# Editing a minibinder against an Ixodes diamine acetyltransferase

The target is a putative diamine acetyltransferase from Ixodes.

Target sequence: MFFIRIARRTDCGQLAEIMKTWPENQETDIDILTLHLTKNGFSEKPVFSIFIAEDSTRVPVVSSGSASIVGWVLFSRIYSTWEGRSLRLDTIFVVPEFRRQGVGTALLRSVIQMCRAVGCQRIDCCPRAKNKGLIRLLEKHQARDLNEVEGWSFYQLNRDCMRKLEQQQ

Starting binder: FLSQPFDPKNEKQKQYLMDKFDISKKELKGLLDMIKDNLGLDLSEFSLNFIVLIFEYLKQTGFMNDELLERIEAAN

Co-folded model of the target and the binder:
């Protein structure tokens, strides 16, 4: 079984190890990845928050808080000129051997309930189309695909693009 | 203990929250009232662990200091 808790600074090492296995991060130094998580998530003004699903067979309430992470969700505060404070859901990850045991659902529901509890009424998410599990989970919770229902598109100006535009002057 | 339903009349649960988050009884009431108003539900439908999760999130994001102060001032 598992329980949901907030991530702490001491979790960053294990989270970085998990993220290091992703293709996008294979060339990143694990110590730098850990530092970036610590700096951006656990400073005085954090830019993201993480809820962790932890294996309940772990014994103590002690501060270490590592070792048995079976899943996590990363989300951030955003602002809308029309709706005010909102949340952006970035990532839900579940360790493969704990999938299909309700971990992803519990993580998503915790963020939904947190969003309402703190007075935010909207969660934005932009999942990749190949992530059928996340899409199914979102649709089970009545999320609308804005591309289909309202014709919205997702655009990104990446760092290289912005650098080139700056140099065209 | 944390898996128990939250009970607003349970003084042990309330003392635990006040001690864990270093807040007064008035501040606790303000936070619980804010959450109840936002959710539109009886807080007893949630575990103490979920209440702790909310408080931890508010503390980590700095939201607790600003929103709590506004809530307390509105209650006066």
């Amino acid at each position: 079984m598992f329980f949901i808790r907030i991530a702490r600074r001491t979790d960053c090492g294990q989270l970085a190890e998990i993220m290091k296995t992703w293709p996008e991060n294979q060339e990143t130094d694990i110590d730098i990845l850990t530092l970036h998580l610590t700096k951006n998530g656990f400073s005085e003004k954090p830019v993201f928050s993480i809820f962790i699903a932890e294996d309940s067979t772990r014994v103590p309430v002690v501060s270490s808080g590592s070792a048995s992470i079976v899943g996590w969700v990363l989300f951030s505060r955003i602002y809308s000129t029309w709706e005010g404070r909102s949340l952006r859901l970035d990532t839900i990850f579940v360790v493969p051997e704990f999938r299909r045991q309700g971990v992803g659902t519990a993580l998503l529901r915790s963020v939904i309930q947190m969003c309402r509890a703190v007075g935010c009424q909207r969660i934005d998410c932009c999942p990749r189309a190949k992530n059928k599990g996340l899409i199914r989970l979102l649709e089970k919770h009545q999320a609308r695909d804005l591309n289909e229902v309202e014709g919205w598109s997702f655009y990104q100006l990446n760092r290289d693009c912005m650098r080139k535009l700056e140099q065209q002057q | 203990f944390l898996s128990q339903p939250f009970d607003p009349k349970n003084e042990k649960q309330k003392q635990y929250l006040m001690d864990k988050f270093d807040i007064s009884k008035k501040e606790l009431k303000g936070l619980l009232d804010m959450i109840k108003d936002n959710l539109g539900l009886d807080l007893s439908e949630f575990s103490l662990n979920f209440i702790v999760l909310i408080f931890e999130y508010l503390k980590q994001t700095g939201f607790m200091n600003d929103e709590l102060l506004e809530r307390i001032e509105a209650a006066n």

Every structure and every effect on binding described here is computed, not measured.

1. Is Y57D/Q60W predicted to favour binding or disfavour it? Prediction: it strongly disfavours it. On the binder's third helix, Tyr57 lies against the target's Ser49, Phe75, Met114 and Val118, while Gln60 touches target Ile6 and hydrogen-bonds to the Ala7 backbone. The variant cannot be placed reliably. A short, charged aspartate probably suits tyrosine's largely greasy site poorly, though either edit could be responsible.

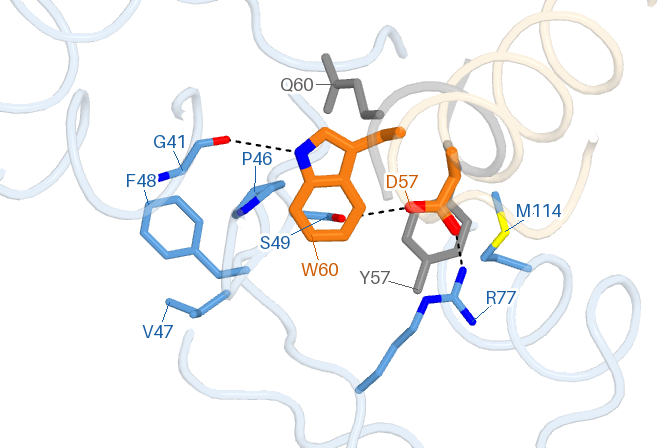
Y57D/Q60W near target Pro46, Ser49 and Met114, with old side chains gray, new ones orange and target residues blue. These views use one predicted model apiece and draw its polar contacts as dashes; the text goes by what most predictions agree on, which may be fewer bonds.

2. Compare L53T/Y57H with the running best: which is expected to bind more tightly? Prediction: the running best, by far. Binder Leu53 rests on the target's Arg5, Ile6, Phe51 and Met114. Both replacements are smaller and more polar, plausibly leaving hydrophobic surface uncovered, and no dependable complex emerges.

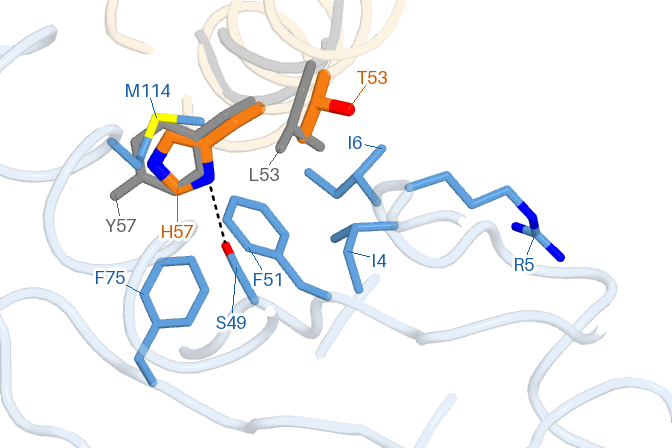
L53T/Y57H with target Ile6, Phe51, Phe75 and Met114.

3. Does the modelled L39Q design hold the target more tightly? Prediction: seemingly not; its grip stays similar. Binder Leu39, on the second helix, touches target Arg116 and Ala117, and its backbone hydrogen-bonds to Arg116. Glutamine keeps only the Arg116 packing, but new contacts from binder Ile35, Asn38 and Leu41 may compensate. The edit is not kept.

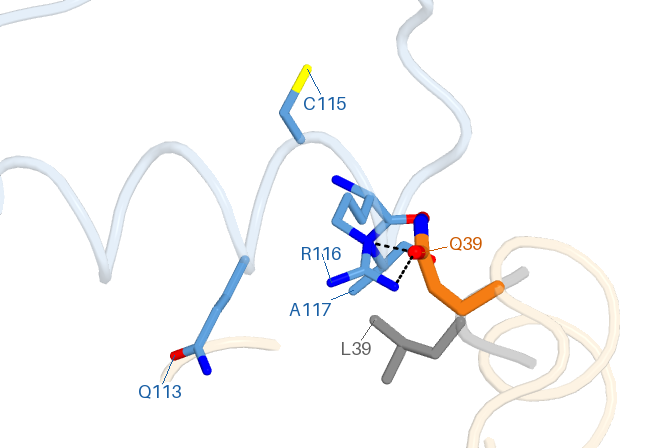
L39Q beside target Arg116 and Ala117.

4. Is I54M/Q60I likely to hurt the interaction? Prediction: yes, it likely does. Binder Ile54 sits against target Met114 and Ala117, where methionine may fit differently, and isoleucine at 60 has no polar group to bond with target Ala7. The variant's placement is too uncertain to check either idea.

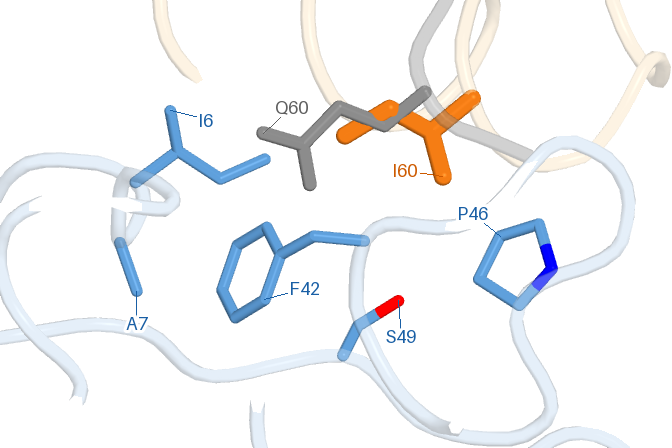
Q60I near target Ile6, Ala7 and Phe42.

5. Would ordering F63E give you a better predicted binder? Prediction: yes, a better one. Phe63, in a binder loop, leans on target Arg85, whereas glutamate forms salt bridges with both Arg77 and Arg85. A polar side chain seems to suit this positive patch better than a ring, although binder Leu53 loses touch with target Met114. This design becomes the running best.

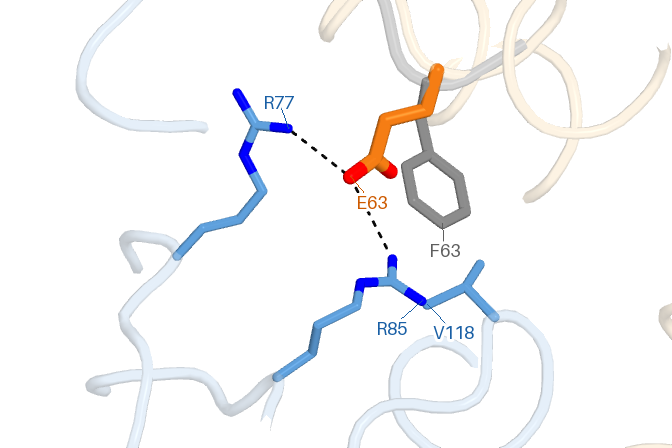
F63E with target Arg77 and Arg85.

6. Would you expect L53I/Y57L to help the binder engage the target? Prediction: no, it should greatly hinder engagement. Both replacements are hydrophobic, yet the design finds no convincing position. Shape may therefore matter: isoleucine branches closer to the backbone than leucine, and leucine lacks the reach and flat face of tyrosine.

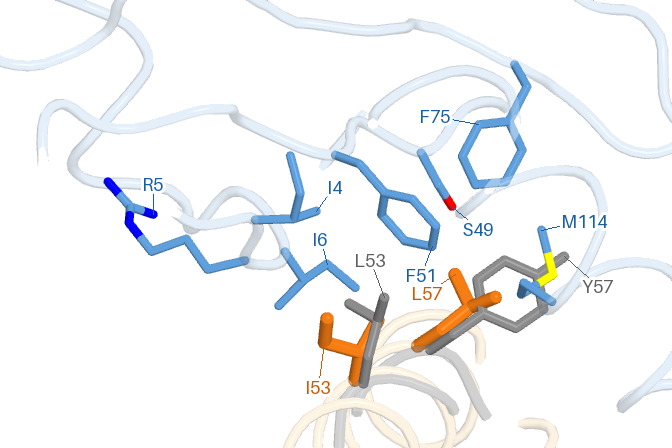
L53I/Y57L among target Ile6, Phe51 and Phe75.

7. Does M34E/F46S/E67N favour or disfavour modelled binding? Prediction: it disfavours it. Binder Met34, Phe46 and Glu67 only graze target Ala117, Gln113 and Arg85, respectively, and their replacements make no lasting contact. These contacts explain little; removing two hydrophobic side chains might unsettle the binder's own fold.

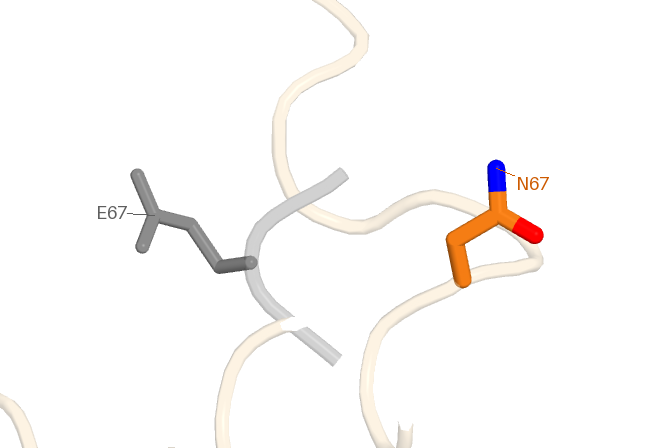
E67N, with the old binder laid onto the new pose and no target residue near enough to draw.

8. Which should bind more tightly in the model, F50M or the running best? Prediction: neither; they look equivalent. Binder Phe50, on the third helix, touches target Gln113, and flexible methionine also reaches Ser110 and Met114. Elsewhere, target Arg116 gains a salt bridge with binder Glu45 but loses its hydrogen bond to the Leu39 backbone. Gains and losses may cancel, and Phe50 stays.

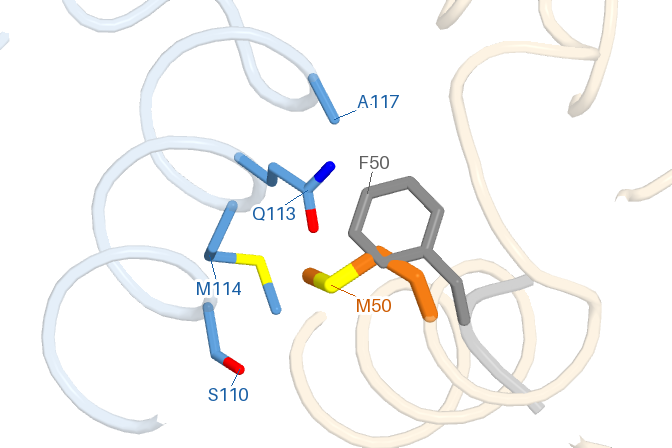
F50M beside target Ser110, Gln113 and Met114.

9. Is N38E/L53R expected to hold on to the target more tightly? Prediction: seemingly not; its grip loosens sharply. Binder Asn38 touches target Ala117 and hydrogen-bonds to its backbone. Glutamate lacks asparagine's hydrogen-bond donor, while arginine at 53 would bring positive charge toward target Phe51 and Arg5. Either could explain why no reliable complex forms.

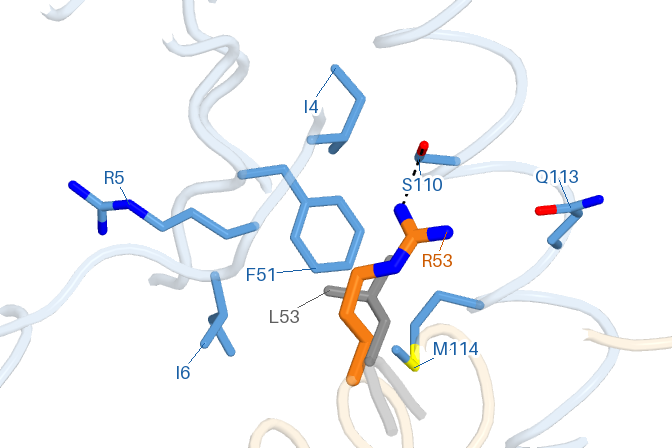
L53R near target Arg5, Ile6 and Phe51.

10. Is D42P/E63Q likely to harm the interaction? Prediction: no, it should help. Binder loop position 42 makes no lasting target contact before or after. Gln63 gives up the salt bridges and merely brushes target Arg77 and Arg85, while binder Phe50 gains contact with target Met114. The contacts do not readily explain the gain, though proline may stiffen its loop. Both edits carry forward.

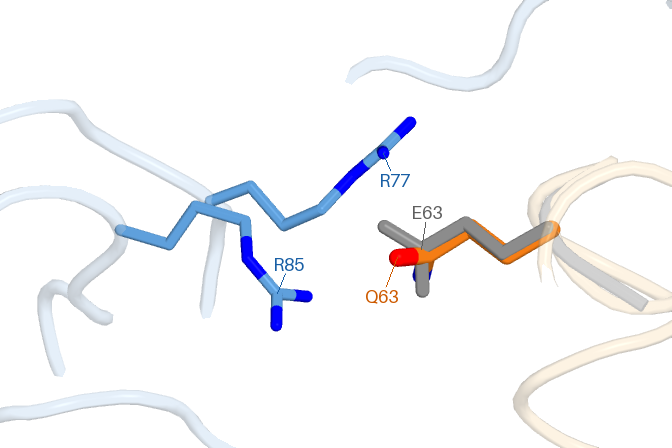
E63Q beside target Arg77 and Arg85.

11. Would F50H/E56W give you a better predicted binder than you have now? Prediction: no, a far worse one. Binder Phe50 covers target Gln113 and Met114, and Glu56 touches target Ile6. Histidine may be too polar or tryptophan too bulky, but the variant has no trustworthy placement to show which.

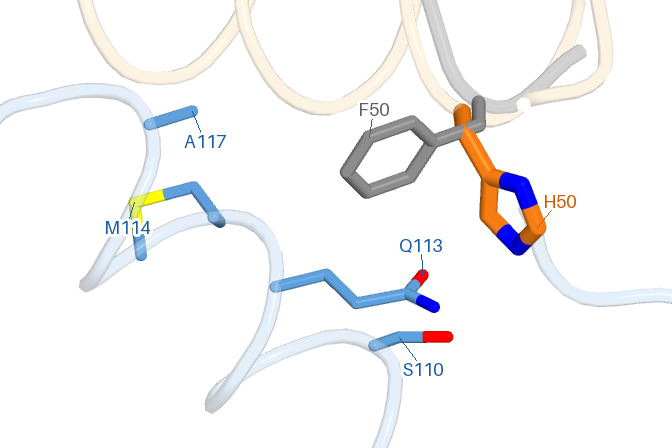
F50H near target Gln113 and Met114.

12. Would you expect L39S/F50M to help engagement? Prediction: yes, it should help. Binder Ser39 loses leucine's contact with target Ala117, but keeps those with Arg116 and adds a backbone-to-backbone hydrogen bond there. Met50 spans target Ser110, Gln113 and Met114, and binder Ile35 and Asn38 gain packing. F50M alone was neutral earlier, so the small serine, or the combination, may let the second helix settle closer. Both edits are kept.

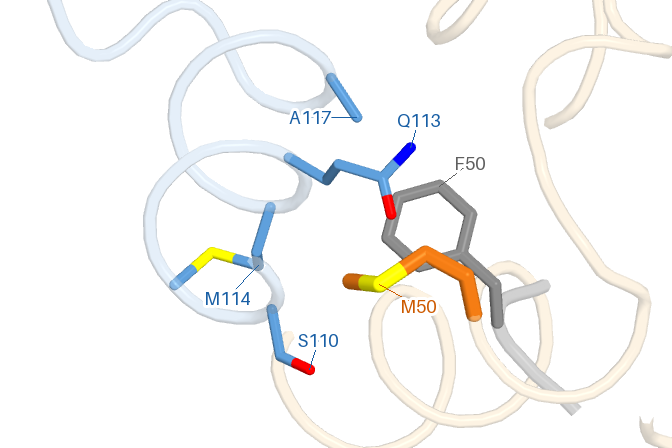
F50M with target Ser110, Gln113, Met114 and Ala117.

13. Is E27Q/L53M/Q63E expected to favour binding or disfavour it? Prediction: it favours it. Binder position 27 stays off the interface. Met53 keeps leucine's contacts with target Ile4, Arg5 and Phe51 but loses Ile6, and Glu63 restores a salt bridge to target Arg77. Binder Tyr57 now hydrogen-bonds to Arg77 too, and takes over the packing against target Val118 from Leu58. No single edit can be credited, and all three join the running best.

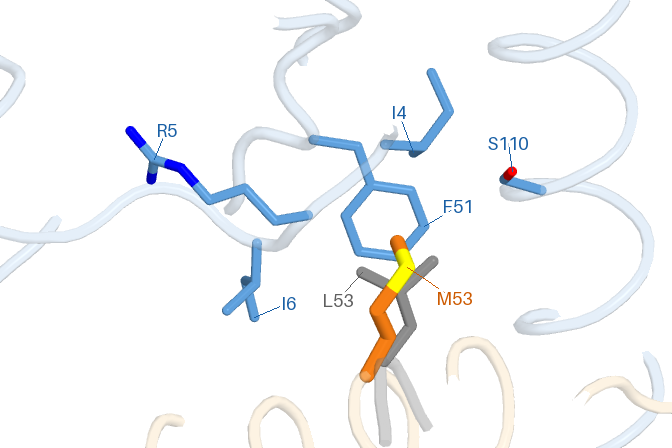
L53M among target Ile4, Arg5 and Phe51.

14. Compare S39Y/Y57Q with the running best: which has the tighter computed binding? Prediction: the running best, by a wide margin. A bulky ring at 39 might crowd the backbone's approach to target Arg116, and glutamine at 57 offers no aromatic face to target Phe75 and Met114. The variant's position is unresolved.

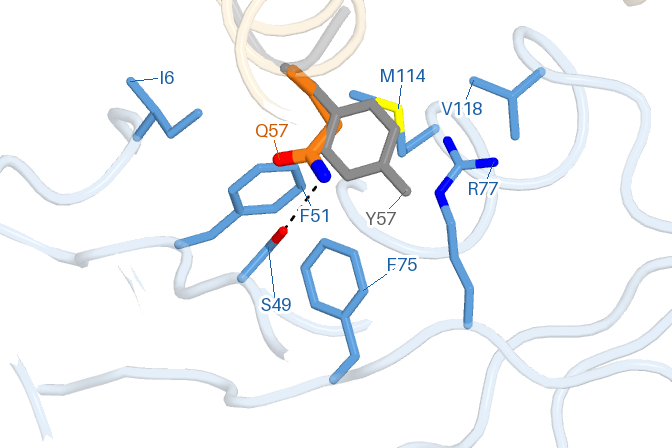
Y57Q near target Phe75, Arg77 and Met114.

15. Does the modelled F46D/L58F design grip more tightly? Prediction: seemingly not; its grip loosens. Binder loop residue 46 trades packing on target Gln113 for a hydrogen bond, and Phe58 presses on target Val118, which leucine only skimmed. However, the backbones of binder Ser39 and Glu45 lose hydrogen bonds to target Arg116 and Gln113, which may outweigh those gains.

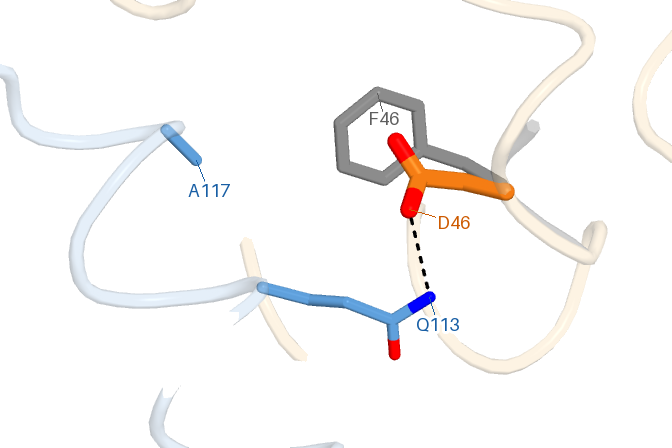
F46D beside target Gln113 and Ala117.

16. Is S39E/N49I/Y57L likely to hurt the interaction? Prediction: yes, badly. Binder Asn49 hydrogen-bonds to the backbone of target Ile4, and Tyr57 to target Arg77; neither replacement side chain can do so. Glutamate at 39 might also disturb the fit against target Arg116. With no credible docking, these remain inferences.

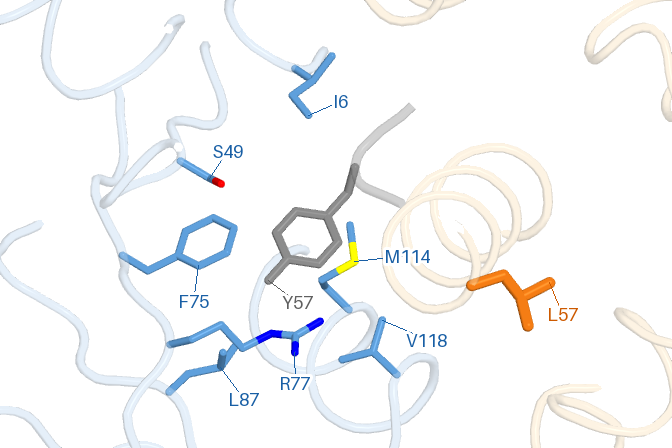
Y57L, with the variant laid onto the earlier design's pose, near target Phe75, Arg77 and Val118.

17. Would ordering L41F/Q60H give you a better predicted binder? Prediction: no, a worse one. In a binder loop, Phe41 rests on target Arg116, which leucine hardly reached. His60 leaves target Ile6 and Ala7, touches Phe42, Pro46 and Ser49, and hydrogen-bonds to Ser49 and the Gly41 and Phe48 backbones. The added contacts do not explain the decline; perhaps glutamine's original ones are worth more.

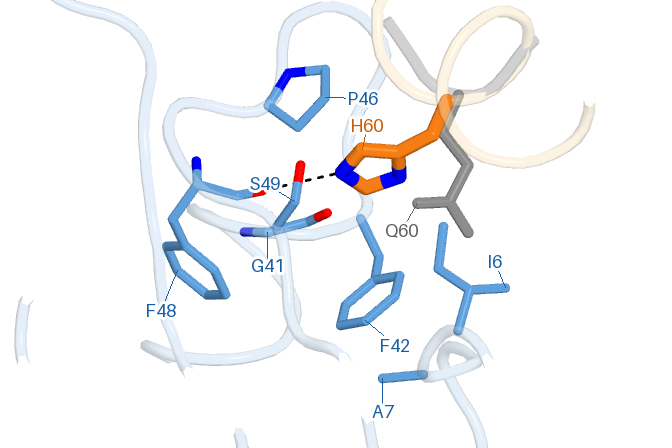
Q60H with target Ile6, Ala7, Gly41, Phe48 and Ser49.

18. Would you expect L2F/E56W/Y57K to help the binder engage? Prediction: no, it should severely hinder engagement. Binder position 2 remains off the interface, and Trp56 touches target Ile6 as glutamate did. Lys57 occupies much of tyrosine's site and hydrogen-bonds to target Ser49, but loses Val118 and puts a positive charge beside Arg77. Repulsion and the missing ring are plausible causes.

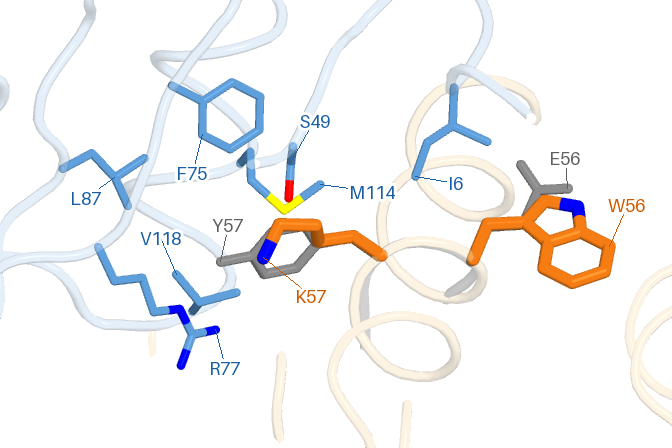
E56W/Y57K near target Ile6, Ser49 and Arg77.

The best design overall is design 13, predicted to bind far better than the start. It carries E27Q/L39S/D42P/F50M/L53M/F63E.

Final binder: FLSQPFDPKNEKQKQYLMDKFDISKKQLKGLLDMIKDNSGLPLSEFSLNMIVMIFEYLKQTGEMNDELLERIEAAN

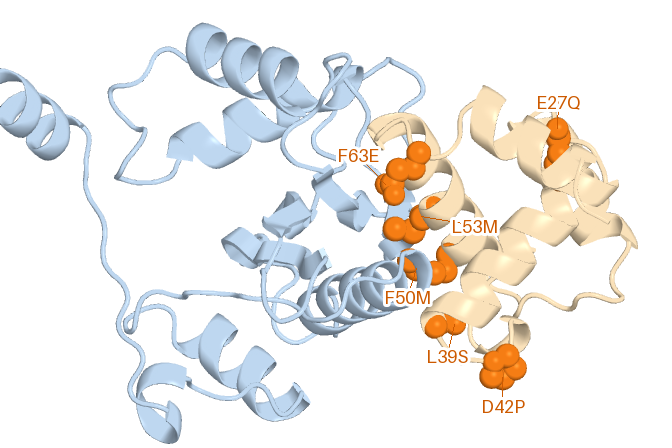
The whole final complex, with the target pale blue, the binder pale orange and side chains that differ from the start as orange spheres.

The predictions favour an interface carried by the binder's third helix. Tyr57 lays its ring among target Ile6, Phe75, Met114 and Val118 and hydrogen-bonds to Arg77. Every design replacing it fares far worse, although each includes other edits. Nearby, hydrophobic side chains are preferred: methionine or phenylalanine at 50, methionine or leucine at 53, and isoleucine at 54.

Around this core, the models favour amides at binder positions 38, 49 and 60 that bond to the target's backbone, a small serine at 39 against target Arg116, and glutamate or glutamine at 63 facing the arginines. Pro42 accompanies a gain without a lasting target contact. The combined edits argue against charged or small polar residues at 53 and 57, against replacing Phe46 with a polar residue, and against adding contacts at the expense of existing backbone hydrogen bonds.